Antibody Fv design against the DUF2948 domain-containing protein of Candidatus Pelagibacterales

Target sequence (possibly one domain of the protein): MKLNAIDTEELKIIATVLQDGLIEVNDVKYLPSIRTFVVMITRFMWEEKIVNKTNYRTKAVLVFEDVLAAHARNIDQMDKAKVLELLTFNFYYNKSKNIEIELLFNNDATIKLETEVVQAKLEDQGEPWTVDEINKNNDT

Starting Fv, with heavy (H:) and light (L:) chains each numbered sequentially: VH: QVQLVQSGGGVVQPGRSLKLSCLASGYNITDDLMNWVKQRPGRGLEWIGRINPDTGKKHYNQDFKDRFTISRDKSKNTLYLQMNSLRPEDTAVYYCARLVGTAFADWGQGTLVTVSS VL: DIQMTQSPSTLSASVGDRVTITCKASENFIDGLSWYQQKPGKAPKLLIYGATNLQTGVPSRFSGSGSGTDFTLTISSLQPDDFATYYCGQLAALPVTFGQGTKVEVK

In silico complex, binder last:
């Protein structure tokens, strides 16, 4: 799967595809020099479950461009192997007319990005694998 | 080898203008965000602003946005700081700095600006 | 704005001492914490980037730790060349902000 988002409606589609995605803290990177935020996600393949009743996960890379700031809340960034479960995105414009994009995780963990525009890309990496329904229980 | 060589400082009277230069060598300045940092004598570091030298897009510390302008000349591989309506509190060393990854990896040698009558 | 507060402001130490400098941010941020050394009349020099990564050419007695809001620079055995002023800085959010500095002096 390869998705691009240049507005908030398309970004909602990416959020839906990434629901219950698993992220290791070590796989979250912000590069101010190129204004790029990158995260590797183990996404649940909802499209396969809906069509084929099959539980697959795959690695995907999520990239946000034009990122001016990257904040975290309730995330211990020293715990590199900690797994966060992505719930959804929130979006709003701040008083500078920039976009605040919030990645909401389980246990009130949040990553907040300030961007100049919506420019995001999601791309699957490698081969999917079968999983049990363990991803429904809030643990890795 | 990356080098940032600064020039353009000096002693000026209050209310006057000054343009500082930062010549980059060993890389193309359009590859990285370039920054200006102020340090008053005996004081800490204060970020002035940055420019994307490829696009010309700028961001400023609010304290400086009214009187200071960052610019560049791509063909000369040079970063500039235009300083207007200078005040005694602008007396400082001014550094240019290259943002690489998550940090200021390369700094110019600094340029002293003295604002006094 | 993210405010960076260093402690202590001044530290007296002898060669061979273990030196610890702390930096506290007013807000949690992702990446972009760096440590700099500055000697009188010289430009700052990058020591640590990404909170924990040693810059090339920096002696291994320097190390960084911490994340989010609480960061530490450690010099495991102070050397004569290490008497200087140290700054933390965050580049994760605009405006870029620095701690007020920690001067490490000869006891």
């Amino acid at each position: 799967m390869k998705l691009n988002a240049i507005d908030t409606e398309e970004l909602k589609i990416i959020a839906t595809v990434l629901q219950d995605g698993l992220i290791e803290v070590n796989d979250v990177k912000y590069l101010p020099s190129i204004r790029t935020f990158v995260v590797m996600i183990t996404r649940f393949m909802w499209e396969e479950k809906i069509v084929n009743k099959t539980n697959y996960r795959t690695k995907a890379v999520l990239v946000f461009e034009d990122v001016l700031a990257a904040h975290a809340r309730n995330i211990d960034q020293m715990d590199k192997a900690k797994v966060l479960e992505l719930l959804t995105f929130n979006f709003y414009y701040n008083k500078s007319k920039n976009i605040e994009i919030e990645l909401l995780f389980n246990n009130d963990a949040t990553i907040k990005l300030e961007t100049e525009v919506v420019q995001a890309k999601l791309e699957d990496q490698g081969e999917p694998w079968t999983v049990d329904e363990i991803n429904k229980n809030n643990d890795t | 080898q990356v080098q940032l060589v600064q020039s353009g400082g000096g002693v000026v009277q209050p209310g006057r203008s000054l343009k500082l230069s930062c010549l980059a060598s060993g890389y193309n300045i359009t590859d990285d965000l370039m920054n200006w940092v102020k340090q008053r004598p005996g004081r800490g570091l204060e970020w002035i602003g940055r420019i994307n030298p490829d696009t010309g897009k700028k961001h400023y510390n609010q304290d400086f946005k009214d009187r200071f302008t960052i610019s560049r000349d791509k063909s000369k591989n040079t970063l500039y700081l235009q300083m207007n309506s200078l005040r005694p509190e602008d007396t400082a060393v001014y550094y240019c700095a290259r943002l690489v990854g998550t940090a200021f990896a390369d700094w110019g040698q600094g340029t002293l600006v003295t604002v006094s009558s | 704005d993210i405010q960076m507060t260093q402690s202590p402001s001044t530290l007296s130490a002898s060669v061979g001492d273990r030196v610890t400098i702390t930096c506290k941010a007013s807000e949690n941020f992702i990446d972009g914490l760096s440590w700099y050394q500055q000697k009188p009349g010289k430009a700052p020099k990058l020591l640590i980037y990404g909170a924990t990564n040693l810059q090339t050419g920096v002696p291994s007695r320097f190390s960084g730790s911490g994340s989010g809001t609480d960061f530490t620079l450690t010099i495991s055995s102070l050397q004569p060349d290490d008497f200087a002023t140290y700054y933390c800085g965050q580049l994760a959010a605009l405006p870029v902000t620095f701690g007020q500095g920690t001067k490490v002096e000869v006891k």

All structures and effects on binding are computed predictions, not measurements.

1. L:p.Phe29Tyr is predicted to weaken binding. It adds a hydroxyl to an aromatic ring in CDR-L1. Neither this mutant nor the starting Fv has a reliable placement on the target, so contacts cannot explain the result. The starting Fv remains the working design.

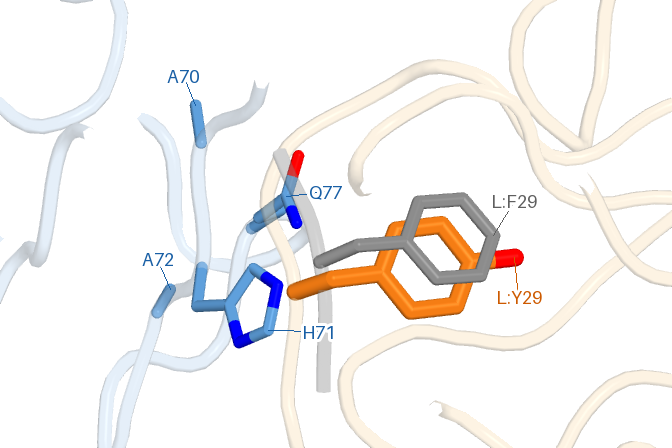
L:p.Phe29Tyr, with the old side chain in gray, the new one in orange, and target Ala70, His71, Ala72 and Gln77 in blue. Here and below, any dashes link polar atoms that lie close in one sampled model; the text counts only contacts that most of the models share.

2. With L:p.Ala93Trp, predicted binding is weaker. A methyl group in CDR-L3 gives way to a bulky aromatic side chain, the binding mode stays uncertain, and alanine is retained.

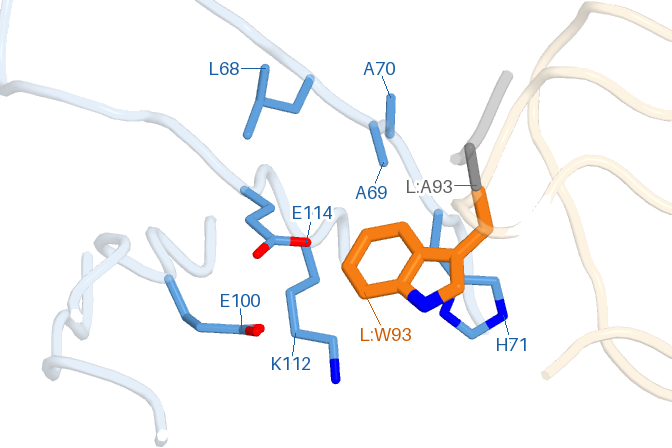
L:p.Ala93Trp with target residues including Leu68, Ala69, Ala70 and His71.

3. Together, H:p.Gly101Val and H:p.Thr102Ile are predicted to weaken binding. They make CDR-H3 more hydrophobic and probably less flexible, but yield no dependable interface to interpret. Neither is kept.

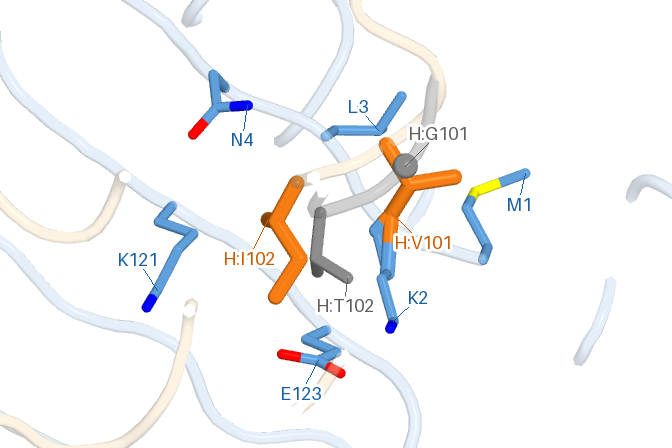
H:p.Gly101Val and H:p.Thr102Ile, with the old binder superposed on the new pose, beside target Met1 to Asn4, Lys121 and Glu123.

4. H:p.Leu33Tyr gives weaker predicted binding. With a larger, aromatic residue at this CDR-H1 position, the placement is still too uncertain to suggest a cause. Leucine stays.

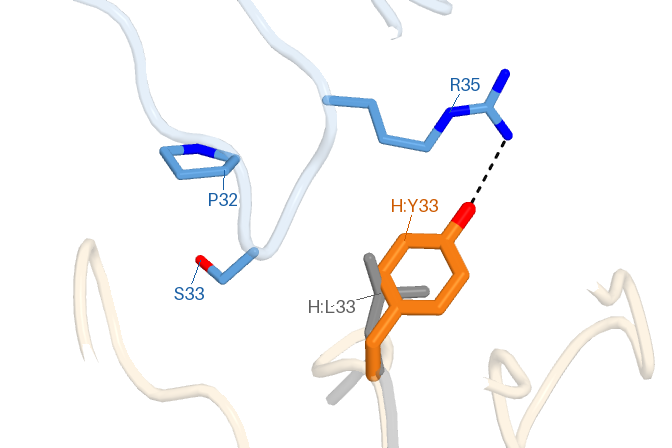
H:p.Leu33Tyr with target Pro32, Ser33 and Arg35.

5. L:p.Leu94Ala is predicted to weaken binding and is dropped. It trims hydrophobic surface from CDR-L3, though neither model is reliable enough to identify a lost contact.

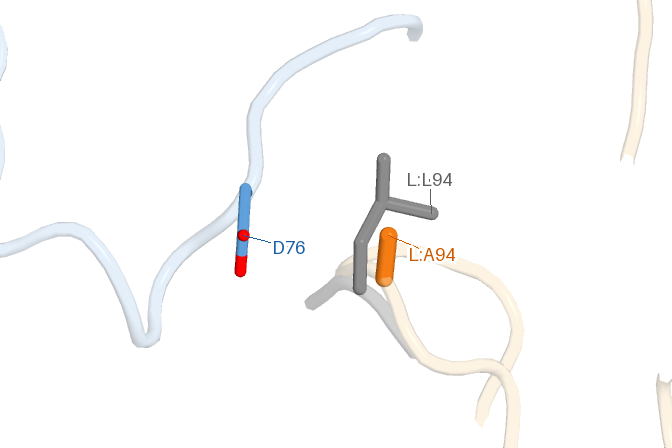
L:p.Leu94Ala, with the old binder superposed on the new pose, beside target Asp76.

6. For H:p.Leu33Asn with L:p.Asn28Glu, predicted binding is weaker. CDR-H1 gains a polar amide and CDR-L1 a negative charge. Their effects cannot be separated or traced to contacts, and both are discarded.

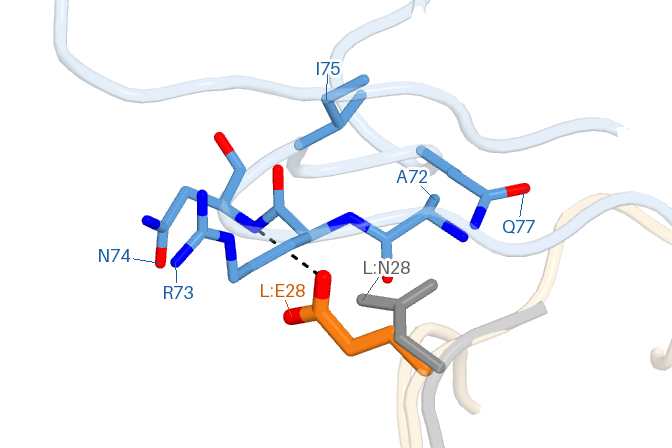
L:p.Asn28Glu with target Ala72 to Ile75 and Gln77.

7. Combining H:p.Lys57Glu and L:p.Ile30Glu is predicted to weaken binding. One reverses a charge in CDR-H2, and the other puts an acid at a hydrophobic CDR-L1 position. The complex remains poorly defined, and the working design is unchanged.

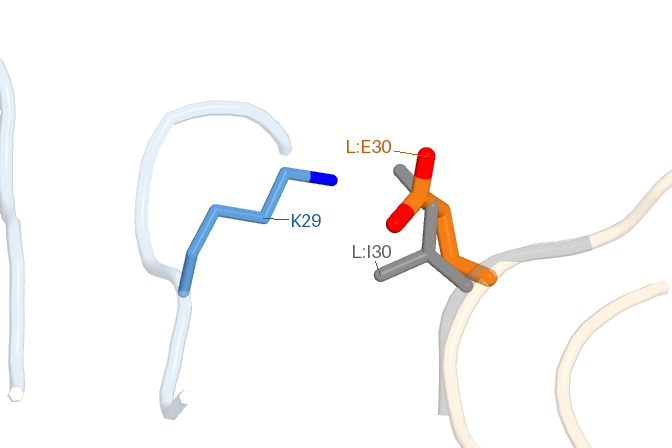
L:p.Ile30Glu, with the old binder superposed on the new pose, beside target Lys29.

8. The mutant carrying H:p.Leu33Phe and H:p.Gly101Lys has weaker predicted binding. An aromatic ring in CDR-H1 and a positive charge in CDR-H3 leave the binding mode unresolved, and neither is adopted.

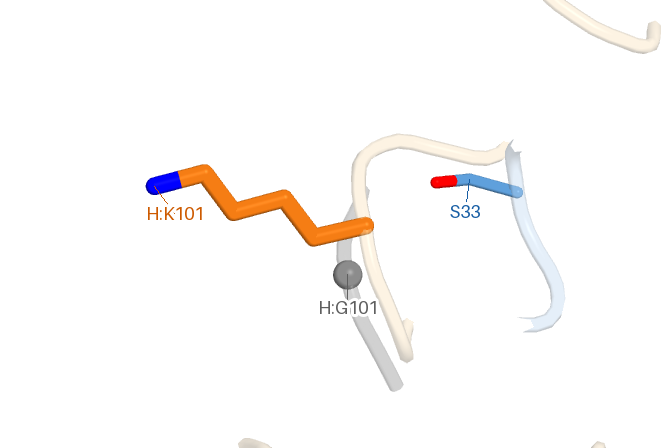
H:p.Gly101Lys with target Ser33.

9. H:p.Gly101Asp is predicted to strengthen binding and enters the working design. The Fv now has a credible placement, in which the backbone of H:Asp101 in CDR-H3 hydrogen-bonds to the backbone and side chain of target Ser33. The carboxylate has no evident partner, so aspartate may help by shaping the loop. Valine and lysine gave no such gain here, but each came with another replacement.

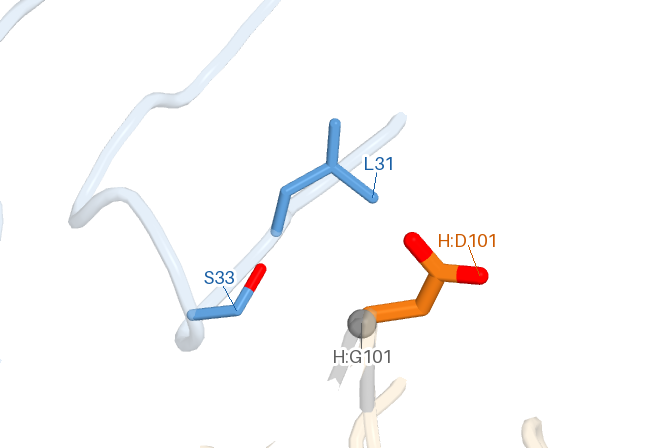
H:p.Gly101Asp with target Leu31 and Ser33.

10. After L:p.Glu27Lys, predicted binding is much weaker. L:Glu27 in CDR-L1 only grazes target His71, yet with lysine the whole placement becomes uncertain. The charge reversal may be unfavorable, but so slight a contact does not explain so large a loss. Glutamate stays.

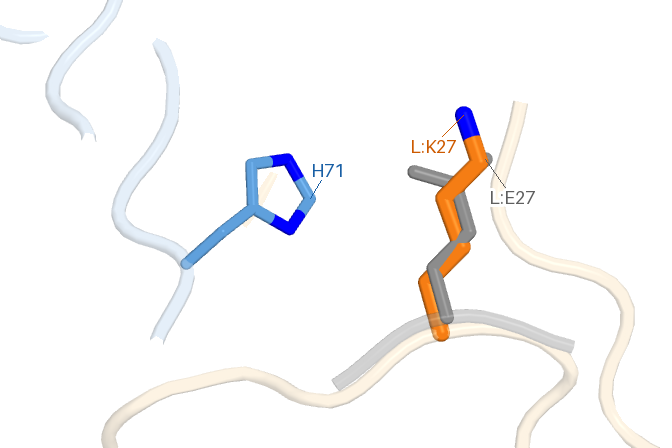
L:p.Glu27Lys with target His71.

11. H:p.Asn52Asp and L:p.Gly32Ala together are predicted to strengthen binding greatly. Neither original residue touches the target consistently. Now H:Asp52 in CDR-H2 forms a salt bridge with target Arg35, and L:Ala32 in CDR-L1 rests against target Pro32. An acid suits the positive arginine and a methyl suits the nonpolar proline ring, so either or both may contribute. Both join the working design.

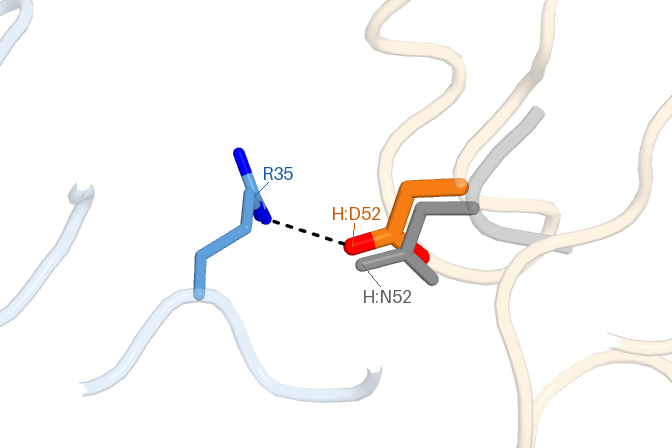
H:p.Asn52Asp with target Arg35.

12. H:p.Leu99His is predicted to weaken binding sharply and is rejected. H:Leu99 in CDR-H3 lies against target Ser33, whereas the histidine mutant cannot be positioned with confidence. A rigid, polar ring may fit poorly against the target loop that H:Asp101 also holds.

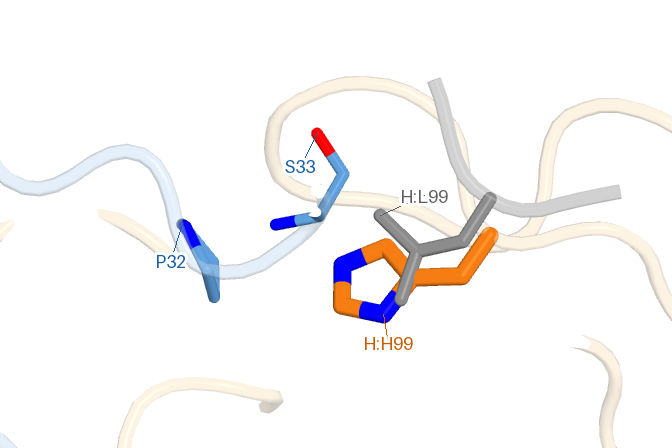
H:p.Leu99His with target Pro32 and Ser33.

13. With L:p.Phe29Ile and L:p.Ile30Leu, predicted binding is far weaker. In the working design, the L:Phe29 backbone hydrogen-bonds to target Gln77, while L:Ile30 nestles among target Val28, Ala70, His71, Ala72 and Ile111 and pairs its backbone with that of Ala70. In the mutant, L:Ile29 has no lasting contact and L:Leu30 only skims the surface. L:Asn28 and L:Asp31 lose hydrogen bonds and L:Ala32 leaves target Pro32, and a new salt bridge from L:Asp31 to target Lys29 does not compensate. CDR-L1 seems to depend on side-chain shape as well as hydrophobicity, though neither replacement is isolated. Both are dropped.

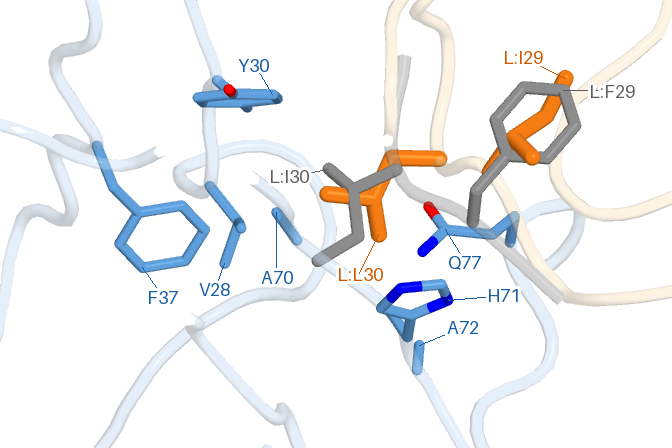
L:p.Phe29Ile and L:p.Ile30Leu with target Val28, Tyr30, Phe37, Ala70 to Ala72 and Gln77.

14. H:p.Lys58Ala plus L:p.Asp31Asn gives stronger predicted binding, and both are carried forward. Neither H:Lys58 nor H:Ala58 in CDR-H2 engages the target steadily. L:Asn31 keeps the hydrogen bond that aspartate makes to the backbone of target Tyr30, while L:Ile30 gains packing against that tyrosine and loses it against target His71 and Ile111. A neutral amide may be easier to bury beside this strand than a carboxylate, but the gain belongs to the pair.

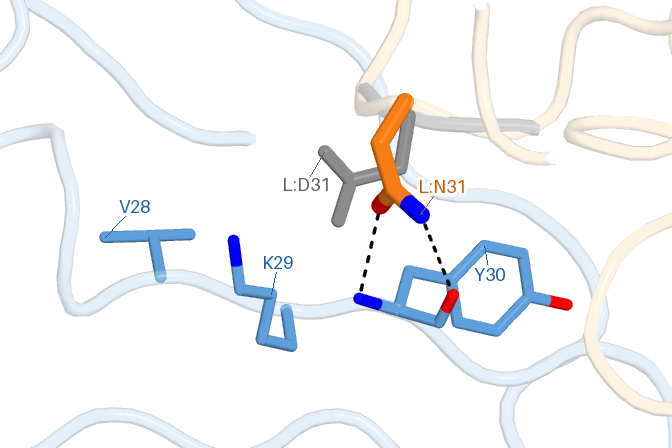
L:p.Asp31Asn with target Val28, Lys29 and Tyr30.

15. L:p.Ile30Met with L:p.Leu91Met is predicted to weaken binding greatly. L:Met91 in CDR-L3 meets target Pro32 as leucine does. L:Met30 keeps its hold on target Val28 and Ala70 and reaches Phe37, His71, Ala72, Gln77 and Ile111. However, it no longer packs against target Tyr30, and L:Asn31 loses its hydrogen bond there. The longer, flexible side chain may displace the loop even as it touches more residues, although either methionine could be responsible. Neither is kept.

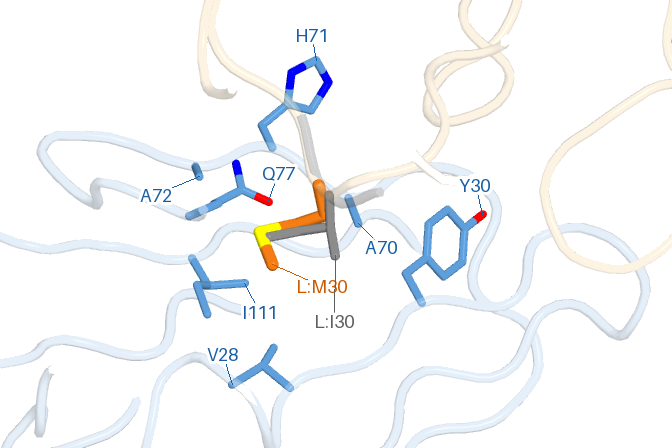
L:p.Ile30Met with target Val28, Tyr30, Ala70 to Ala72, Gln77 and Ile111.

16. For H:p.Arg50Lys and L:p.Asn28Asp, predicted binding is weaker. H:Arg50 in CDR-H2 sits near the equally positive target Arg35, while lysine makes no persistent contact. L:Asp28 preserves backbone pairing and packing with target Ala72 but lacks asparagine's hydrogen bond to target Gln77, and L:Glu27 stops packing against target His71. These losses may outweigh any relief from repulsion. The working design stands.

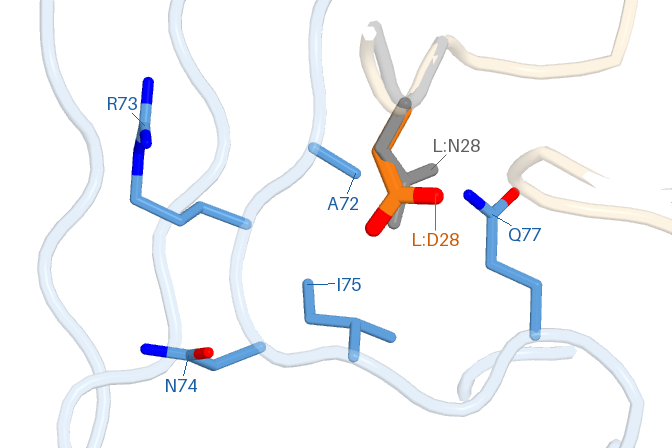
L:p.Asn28Asp with target Ala72 to Ile75 and Gln77.

17. H:p.His59Lys and L:p.Asn28Ser leave predicted binding essentially unchanged. In CDR-H2, H:His59 lies against target Leu68 and hydrogen-bonds to target Glu116, and lysine trades these contacts for a salt bridge to that glutamate. L:Ser28 reproduces asparagine's contacts with target Ala72 and Gln77. L:Ile30 and L:Asn31 gain packing against target Ile111 and Tyr30, respectively, while L:Glu27 loses it against target His71. The exchanges appear to balance, and neither replacement is adopted.

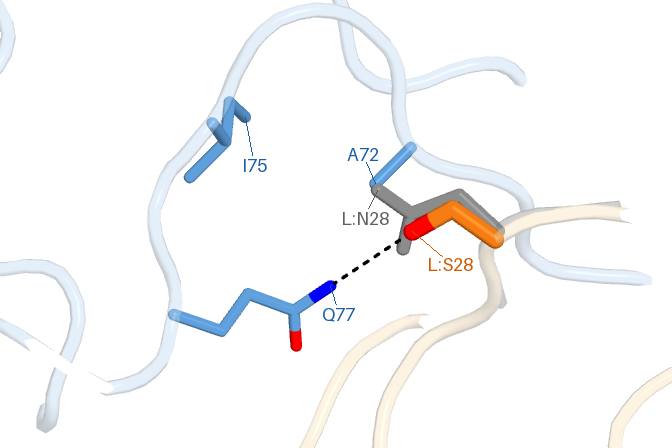
L:p.Asn28Ser with target Ala72, Ile75 and Gln77.

The best design overall is mutant 14, which carries H:p.Asn52Asp, H:p.Lys58Ala, H:p.Gly101Asp, L:p.Asp31Asn and L:p.Gly32Ala. Its predicted binding is far stronger than that of the starting Fv, and its interface is modelled with confidence.

Final sequence: VH: QVQLVQSGGGVVQPGRSLKLSCLASGYNITDDLMNWVKQRPGRGLEWIGRIDPDTGKAHYNQDFKDRFTISRDKSKNTLYLQMNSLRPEDTAVYYCARLVDTAFADWGQGTLVTVSS VL: DIQMTQSPSTLSASVGDRVTITCKASENFINALSWYQQKPGKAPKLLIYGATNLQTGVPSRFSGSGSGTDFTLTISSLQPDDFATYYCGQLAALPVTFGQGTKVEVK

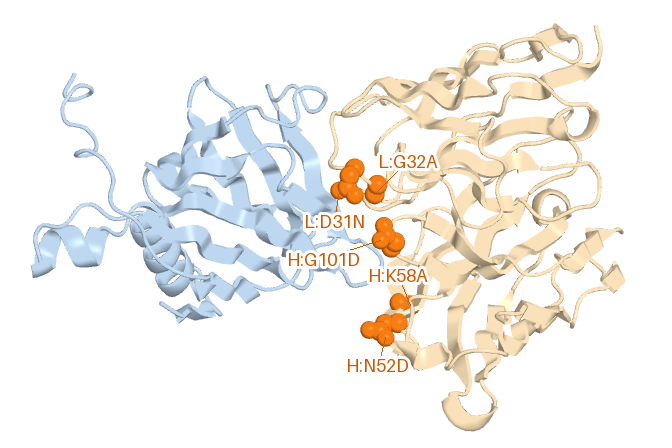
The whole final complex, with the target in pale blue, the binder in pale orange and the side chains that differ from the start as orange spheres.

Along the target's strands, the predictions favor a closely fitted CDR-L1. L:Ile30 packs against target Val28, Tyr30 and Ala70, and the backbones of L:Asn28 and L:Ile30 pair with target Ala72 and Ala70. Small, neutral hydrogen-bonding side chains appear to suit the nearby positions: L:Asn28 or L:Ser28 for target Gln77, and L:Asn31 for the backbone of target Tyr30. CDR-L3 adds backbone pairing from L:Ala92 to target Ala70, with the small L:Ala93 against target Ala69 and the larger L:Leu94 against target Leu68.

Around target Pro32 and Ser33, the models favor mostly aliphatic packing from L:Ala32, L:Leu91, H:Leu33, H:Leu99 and H:Thr102, together with backbone hydrogen bonds from H:Asp101. Charged target residues take complementary partners, with H:Asp52 facing Arg35, and H:Lys57 and H:His59 facing Glu116.

The predictions argue most clearly against lysine in place of L:Glu27, histidine in place of H:Leu99, and paired hydrophobic swaps involving L:Ile30, however conservative they look. Tyrosine at L:Phe29 or H:Leu33, tryptophan at L:Ala93 and alanine at L:Leu94 are also disfavored, though that evidence comes from uncertain complexes.